User: The target is a glycosyltransferase family 2 protein from Phascolarctobacterium.

Target sequence: MNKEPLINIIVPVYNTEKYIRKCLDSIVNQTYRNLEIILVDDGSTDSSGDICDEYAHKDARIKVIHKENGGVSSARNAALDLCTPGGGTSLPLLTVMIG

Starting minibinder: QERARRLALRLLLGLSAAFARLSPEERARYLADVREPIGIALSPLPPRVREFVRDIVERNIEIGAAEEGVDLEIQIYARLQ

The two are predicted to dock like this:
């Protein structure tokens, strides 16, 4: 049996404590299981970062990076550099903006 | 080489900050209008990856439509192995 391809999911997080649980549940409860999920807490001042850590403790596919402010592009780049050996890439994928 | 494993999925979903304020009819029309460009962008991917991406998009649109005043940005990057 061929394994399903690994999907890297990068979720920049900033002050979304009201919503992040619903977002994470929508990802972790997928029937597609072969995921590497990187949550990048971009200096949240609410409980968003703590919620990210909670999910990482419950699901081994989740990694959390806590970083200082830098905006969505900086968070995306930090996560991509972590996932890509030998250097980053400038590859936009899927952007879902609500609000 | 590892190019296929690390190829970033290029998918442009034009969800604006005002999307949650659209009527249900306007949202349905917008989603119908973007369905073909999204399908073309996802066509080289395995069917289960396409299904995953579509479900994530639909679920988060539904969540955003139900929660006024929520600013949420999710960027999903797929890298094939």
């Amino acid at each position: 049996m061929n394994k399903e391809p690994l999907i890297n999911i990068i979720v920049p997080v900033y002050n979304t404590e009201k919503y992040i649980r619903k977002c994470l549940d929508s990802i972790v409860n997928q029937t597609y299981r072969n995921l590497e999920i990187i949550l990048v807490d971009d200096g949240s001042t609410d409980s968003s970062g703590d919620i990210c850590d909670e999910y990482a403790h419950k699901d081994a596919r989740i990694k959390v990076i806590h970083k200082e402010n830098g905006g969505v592009s900086s968070a995306r780049n930090a996560a991509l550099d972590l996932c890509t050996p030998g250097g980053g890439t400038s590859l936009p994928l899927l952007t879902v903006m609500i609000g | 080489q590892e190019r296929a494993r690390r190829l970033a999925l290029r998918l442009l979903l034009g969800l604006s900050a005002a999307f949650a304020r659209l009527s249900p009819e306007e949202r349905a029309r917008y989603l119908a209008d973007v369905r073909e460009p999204i399908g073309i962008a996802l066509s080289p991917l395995p069917p289960r990856v396409r299904e995953f991406v579509r479900d994530i998009v639909e679920r988060n649109i539904e969540i955003g439509a139900a929660e006024e005043g929520v600013d949420l940005e999710i960027q999903i990057y797929a890298r094939l192995q």

Advisor: All structures and outcomes described here come from computational prediction and may not reflect real binding.

User: The first trial edits the binder with Ile63Leu, Glu73Lys, Ile74Lys and Ile76Val. What happens?

Advisor: Beforehand, Ile63 touches target Tyr19 and Lys22, and Glu73 touches target Val72 and Met97. Ile74 and Ile76 lie against target Cys23 and Ile9, respectively, and pair by backbone with target Val96 and Leu94. Predicted binding is reduced, so the start remains the working design. The variant cannot be placed reliably. Burying a charge at position 74 may be costly, but no edit is isolated.

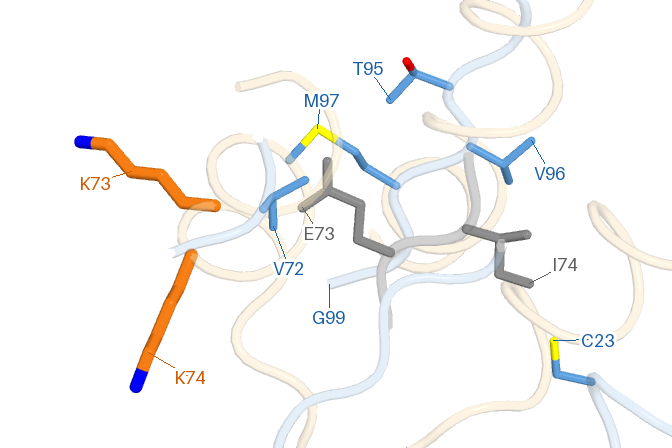
Glu73Lys and Ile74Lys overlaid on the earlier pose near target Cys23, Val96 and Met97, with old side chains gray, new ones orange and target residues blue. In every panel, a dashed line is a polar contact in that particular model; some don't hold up in repeat predictions, and the text doesn't count them.

User: What about Leu12Asn and Ala78Val? Leu12 grazes target Leu93, and Ala78 grazes target Ile7, Asn8 and Leu93.

Advisor: Predicted binding is improved, and both edits enter the working design. The binder repositions, with Asn12 resting against target Leu93 and hydrogen-bonding to its backbone, while Val78 makes only light contact. Binder Arg10 gains a backbone bond to target Thr95, though Ala17 and Leu72 lose theirs. Better pairing of the binder's first strand may explain the gain.

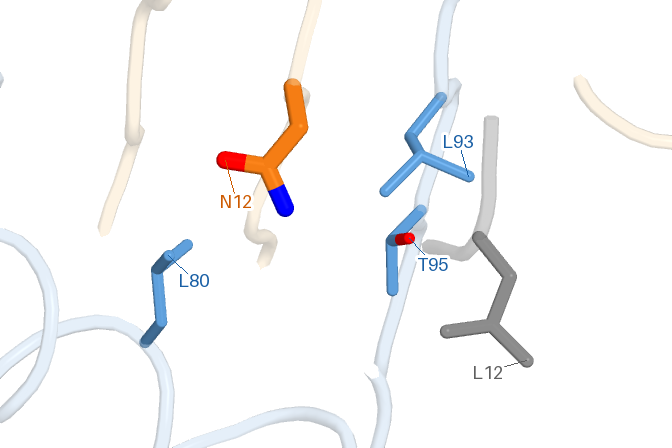
Leu12Asn near target Leu80, Leu93 and Thr95, with the old binder overlaid on the new pose.

User: And Arg10Lys with Ile76Ala? Arg10 pairs with the backbone of target Thr95 and Val96, and Ile76 contacts target Ile9.

Advisor: This variant is predicted to bind worse and is dropped. Lys10 has no lasting contact, and Ala76 trades its packing for a backbone bond to target Leu94. As the binder moves, its Ile63 and Leu72 leave target Tyr19. Lost strand pairing and hydrophobic contact could both contribute.

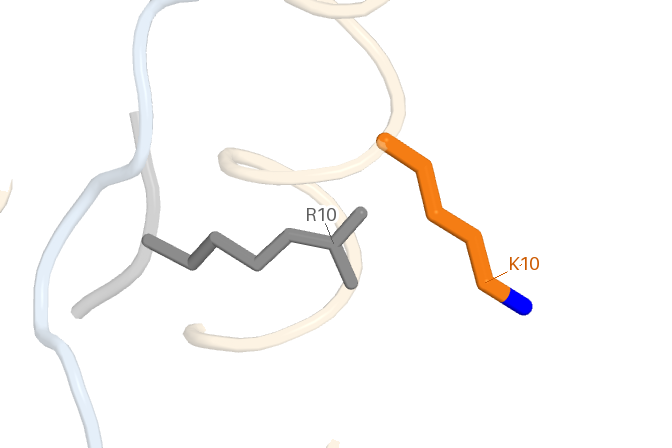
Arg10Lys, with the old binder overlaid on the new pose and no target residue near enough to draw.

User: How do Phe19Met and Leu42Tyr fare? Phe19 sits against target Pro92, and Leu42 brushes target Val96.

Advisor: Computed binding goes down, and neither is kept. No dependable placement emerges, so contacts cannot explain the result. Both residues are in binder helices, where a change of shape might disturb the binder's own packing.

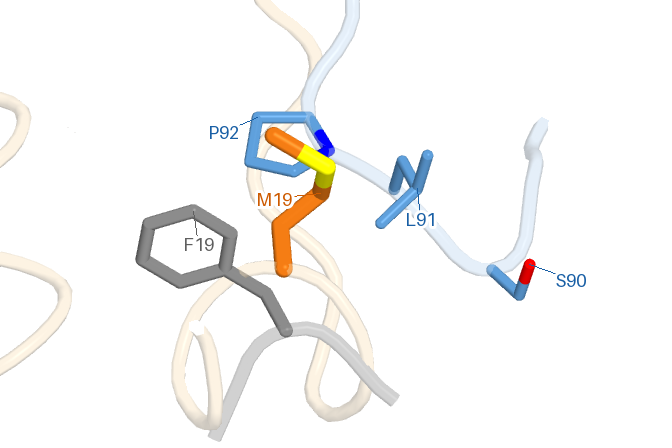
Phe19Met overlaid on the earlier pose beside target Ser90, Leu91 and Pro92.

User: Next come Gly14Val and Asp55Asn. Gly14 just reaches target Pro92, and Asp55 just reaches target Gln30.

Advisor: Predicted binding is much stronger, and both are carried forward. In a rearranged complex, Val14 pairs with the backbone of target Val96 and Ile98 and contacts target Met97. Binder Ser16 also pairs with target Ile98, and Asn55 hydrogen-bonds to target Gln30. Valine favors strand geometry far more than glycine, and asparagine's amide suits a glutamine partner, so either could help.

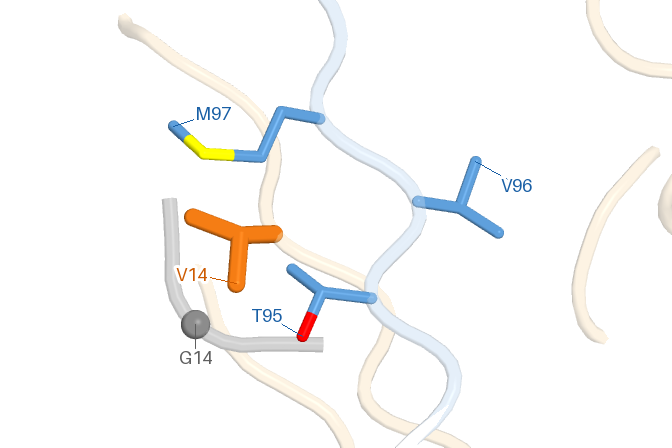
Gly14Val beside target Thr95, Val96 and Met97.

User: What of Leu15Ala, Pro46Ala, Glu51Ser and Val70Ile? Leu15 contacts target Ile98 and Val70 target Tyr19, while Pro46 and Glu51 skim target Pro5 and Gln30.

Advisor: The variant is predicted to bind far more weakly and is set aside. Neither alanine holds a contact, though Ser51 and Ile70 keep the old partners. The binder shifts, and its Arg10 and Asn12 leave target Leu93. Removing leucine's bulk may loosen the first strand.

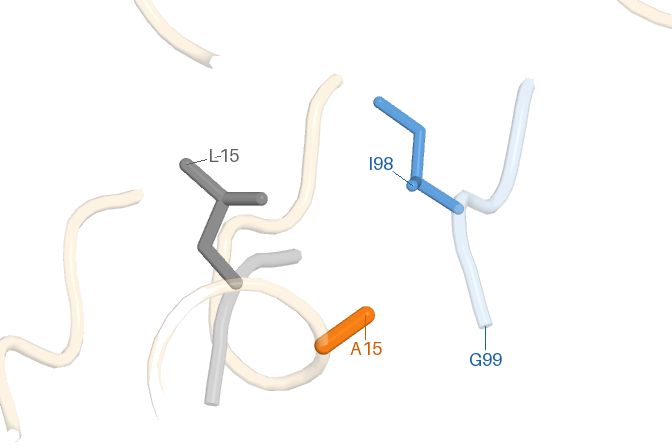
Leu15Ala near target Ile98 and Gly99, with the old binder overlaid on the new pose.

User: Consider Ala8Gly, Val14Gly, Phe52Ala and Glu73Phe. Ala8 grazes target Leu91, and Val14 has its strand pairing. Phe52 nestles among target Ile7, Ile9, Gln30, Tyr32 and Leu35. Glu73 touches target Pro12 and forms a salt bridge with target Arg76.

Advisor: Predicted binding is weaker, so the working design stands. Gly8 makes only light contact, Gly14 loses the pairing, Ala52 retains just target Tyr32, and Phe73 moves to target Met97. Emptying the hydrophobic patch and making the strand more flexible are both plausible causes.

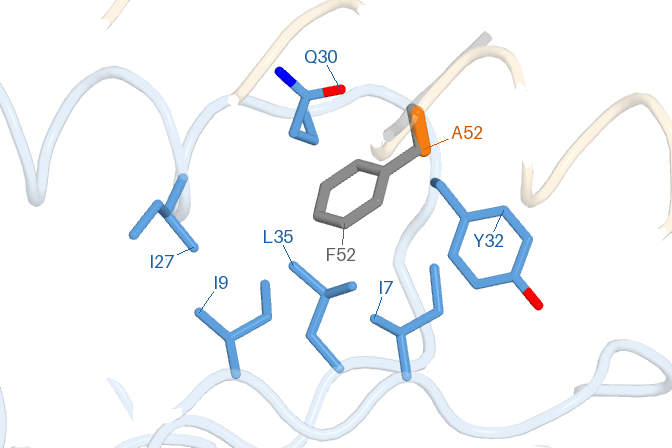
Phe52Ala among target Ile7, Ile9, Ile27, Gln30, Tyr32 and Leu35.

User: How about Ala41Arg, Leu72Ile, Tyr77Ile and Leu80Gln? Ala41 brushes target Leu94, Leu72 touches target Tyr19, and Leu80 touches target Pro5. Tyr77 pairs with target Asn8 and lies against target Ile10 and Leu80.

Advisor: Computed binding goes up, and all four join the working design. Arg41 reaches target Leu94, and Ile72 stays on target Tyr19. Ile77 keeps only the backbone pairing, and Gln80 lets go, while binder Ile76 and Gln81 pick up target Ile9 and Pro5. The beta-branched isoleucines may steady the second strand enough to outweigh the lost packing.

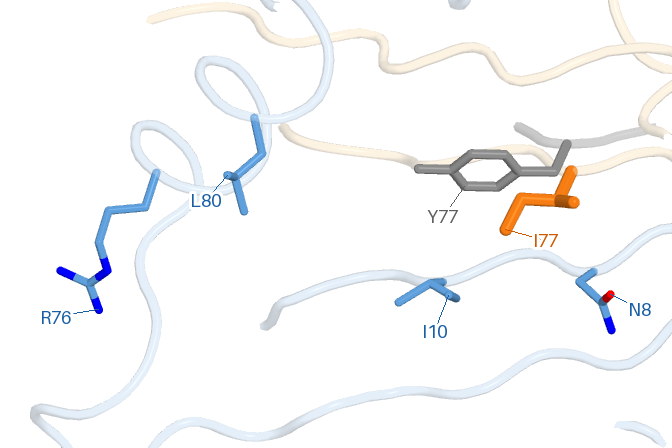
Tyr77Ile near target Asn8, Ile10, Arg76 and Leu80.

User: And Ala8Pro with Asp71Pro? The old residues lightly touch target Leu91 and Thr16, respectively.

Advisor: Predicted binding is reduced, and the prolines are discarded. Pro8 settles against target Leu91, Pro71 has no stable partner, and other contacts are gained, which leaves the decline unexplained. Proline's rigid backbone may fit poorly in the strand or the loop.

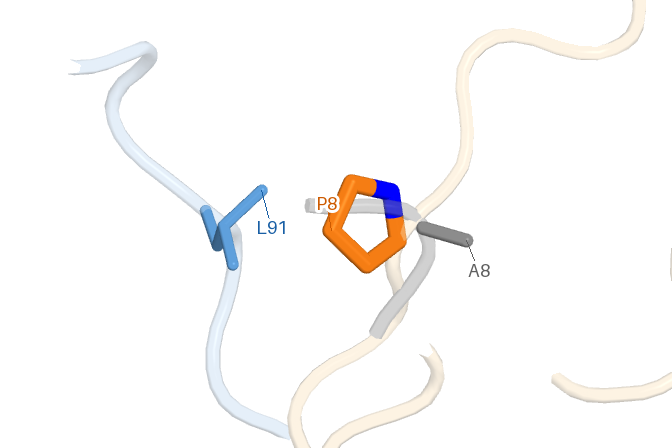
Ala8Pro beside target Leu91.

User: What do Leu9Ala and Val70Ala do? Leu9 skims target Leu91, and Val70 rests on target Tyr19.

Advisor: Computed binding drops sharply, so neither stays. Ala9 loses contact, while Ala70 still touches target Tyr19. The binder moves, pulling its Val34 and Ile38 off target Val96. The larger side chains may help hold the binder in shape.

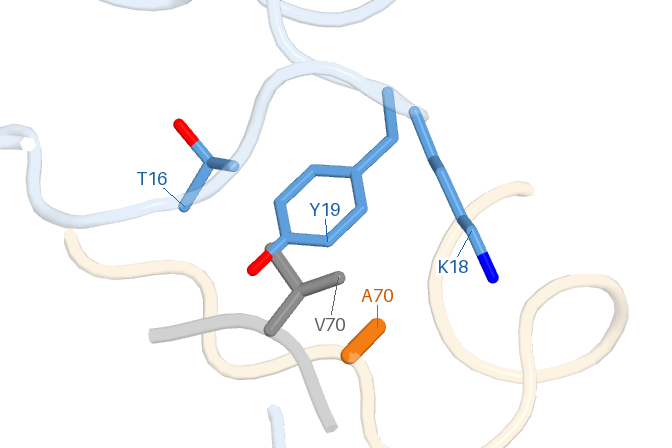
Val70Ala near target Thr16, Lys18 and Tyr19.

User: Next are Arg10Met, Tyr30Leu, Val34Leu and Glu73Ser. Arg10 touches target Leu93 and pairs with target Leu94. The other three contact target Ile98, Val96 and Pro12, in that order.

Advisor: This design is predicted to bind worse and is not adopted. Met10 adds target Leu80, Leu34 adds target Ile98, and Ser73 stays on target Pro12. Leu30 only grazes target Ile98, so losing the aromatic ring may matter, but the contacts offer no clear explanation.

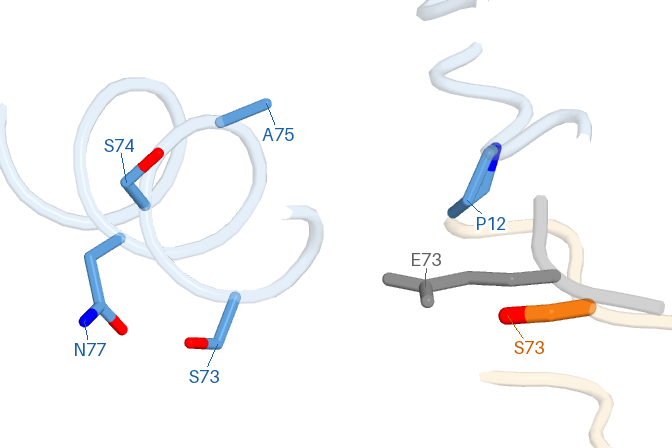
Glu73Ser near target Pro12, Ser73, Ser74 and Asn77.

User: What about Arg59Glu, Glu73Ala, Ile77Gly and Arg79Asn? Arg59 touches target Ser26, Glu73 touches target Pro12, Ile77 pairs with target Asn8, and Arg79 brushes target Pro5, Leu6 and Asn8.

Advisor: Predicted binding is much weaker, and the edits are dropped. The first three positions keep their partners, and Asn79 hydrogen-bonds to target Leu6 and Asn8. However, the binder shifts, its Ile76 leaves target Ile9, and its Glu67 loses a salt bridge to target Lys22. Glycine may destabilize the second strand.

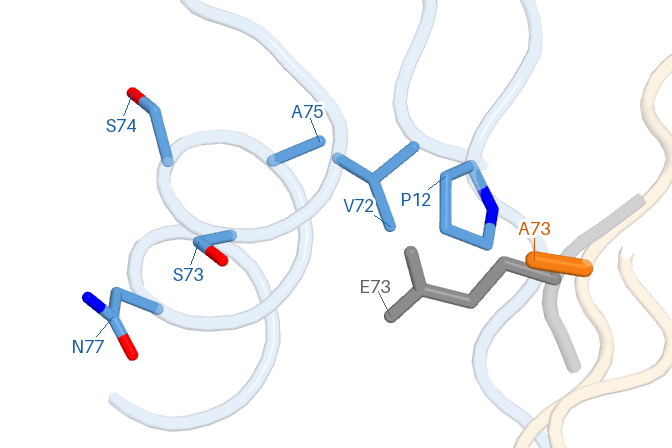
Glu73Ala near target Pro12, Val72, Ser73 and Ser74.

User: And Ser16Ala, Arg48Tyr, Glu68Asp and Ile77Val? Ser16 and Ile77 pair with target Ile98 and Asn8, and Glu68 grazes target Lys18. Arg48 forms a salt bridge with target Glu4, hydrogen-bonds to target Thr31 and lies against target Tyr32.

Advisor: The variant is predicted to bind far worse and is left behind. Its position on the target is uncertain. Tyrosine cannot reproduce arginine's salt bridge, which makes Arg48Tyr a suspect, though the other edits may contribute.

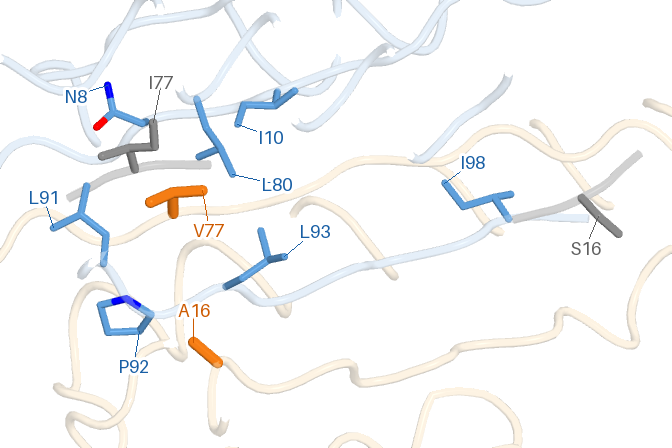
Ile77Val and Ser16Ala with target Asn8, Ile10, Leu93 and Ile98.

User: How do Ile63Glu, Glu73Met, Ile76Phe and Ile77Tyr fare? Ile63 contacts target Tyr19 and Lys22, Glu73 target Pro12, and Ile76 target Ile9, while Ile77 pairs with target Asn8.

Advisor: Computed binding goes down steeply, and none is retained. Met73, Phe76 and Tyr77 all add contacts, but Glu63 largely withdraws from its partners. The binder shifts, and its Glu67 loses the salt bridge. Glutamate probably covers the target's tyrosine ring less well than isoleucine does.

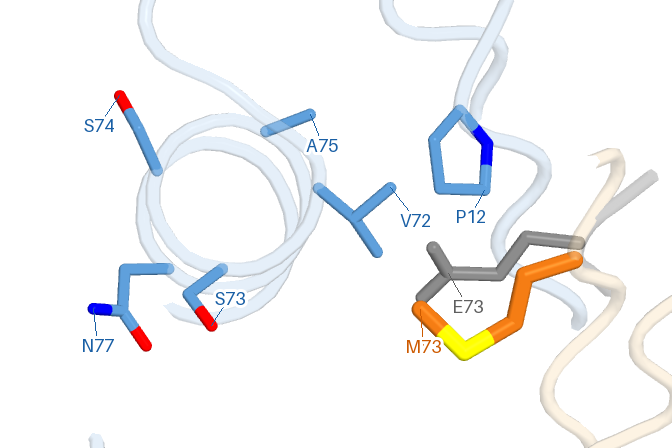
Glu73Met near target Pro12, Val72, Ser73 and Ser74.

User: What of Glu67His, Asp71Ser and Gln75Arg? Glu67 has that salt bridge to target Lys22, Asp71 skims target Thr16, and Gln75 pairs with target Ile10.

Advisor: Predicted binding is greatly reduced, so the working design stays. Ser71 gains a hydrogen bond to target Tyr19 as binder Asn60 loses one, and Arg75 keeps its pairing. His67 makes only faint contact. Losing the charge pair may hurt, as might placing arginine near target Arg76.

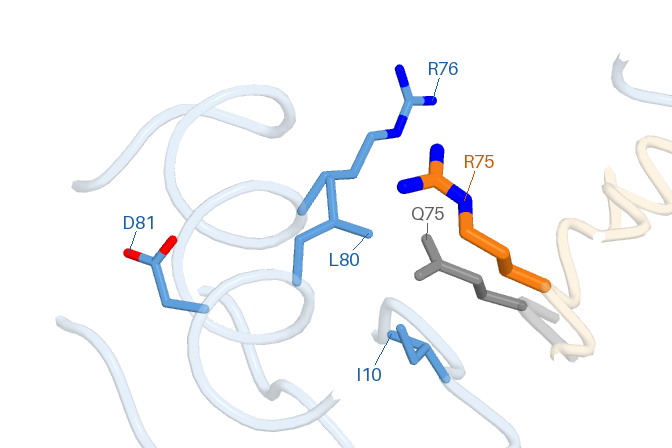
Gln75Arg near target Ile10, Arg76, Leu80 and Asp81.

User: And Arg54Ile, Ile56Val and Glu73Arg? Arg54 has no regular target partner, Ile56 touches target Ile27, and Glu73 touches target Pro12.

Advisor: This variant is predicted to bind more tightly and becomes the working design. The edited positions gain no partners, but binder Ile38, Phe52 and Ile61 now reach target Ile98, Ile27 and Leu94, respectively. The benefit may be indirect, with the smaller Val56 perhaps letting the helix settle closer.

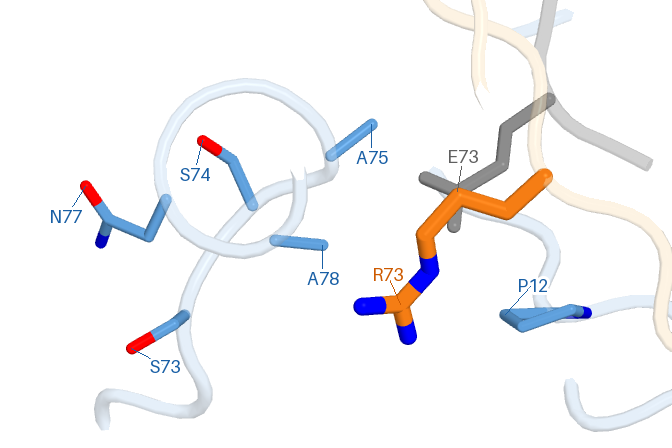
Glu73Arg near target Pro12, Ser73, Ser74 and Asn77.

User: Which design is best overall, and what does this target want?

Advisor: That working design is the best, and its predicted binding is much stronger than at the start.

Final sequence: QERARRLALRLNLVLSAAFARLSPEERARYLADVREPIGIRLSPLPPRVREFVINVVERNIEIGAAEEGVDIRIQIIVRQQ

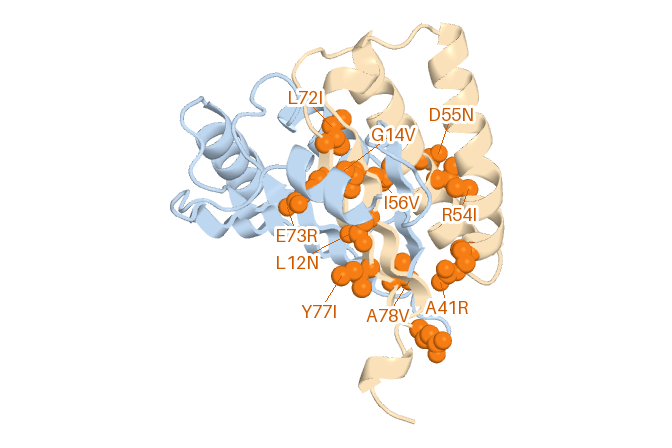
The final complex, with the target pale blue, the binder pale orange and side chains that differ from the start as orange spheres.

The predictions favor two binder strands that pair with the target's backbone. Binder positions 75 and 77 meet target Ile10 and Asn8, while positions 10 to 16 run along target Leu93 to Gly99. That second pairing differs between models, even though the final interface is confidently predicted, so strand-forming residues such as Val14 and Ile77 are a safer lesson than exact partners.

They also favor hydrophobic cover. The binder's large aromatic Phe52 fills the patch around target Ile7, Ile9, Ile27, Tyr32 and Leu35, and its aliphatic Val56, Ile74 and Ile76 meet target Ile27, Cys23 and Ile9. Binder Ile63, Val70 and Ile72 surround target Tyr19, while Leu15, Tyr30, Val34 and Ile38 cover target Leu94 to Ile98.

At the edges, the favored polar partners are binder Arg48 for target Glu4 and Thr31, Asn55 for target Gln30, Asn60 for target Tyr19 and Ser26, and Glu67 for target Lys22.

Since edits always come in groups, the warnings are inferences. The predictions argue against glycine or proline in the strands, shrinking hydrophobic contacts to alanine, charges at binder positions 63 and 74, and giving up the salt bridges made by binder Arg48 and Glu67.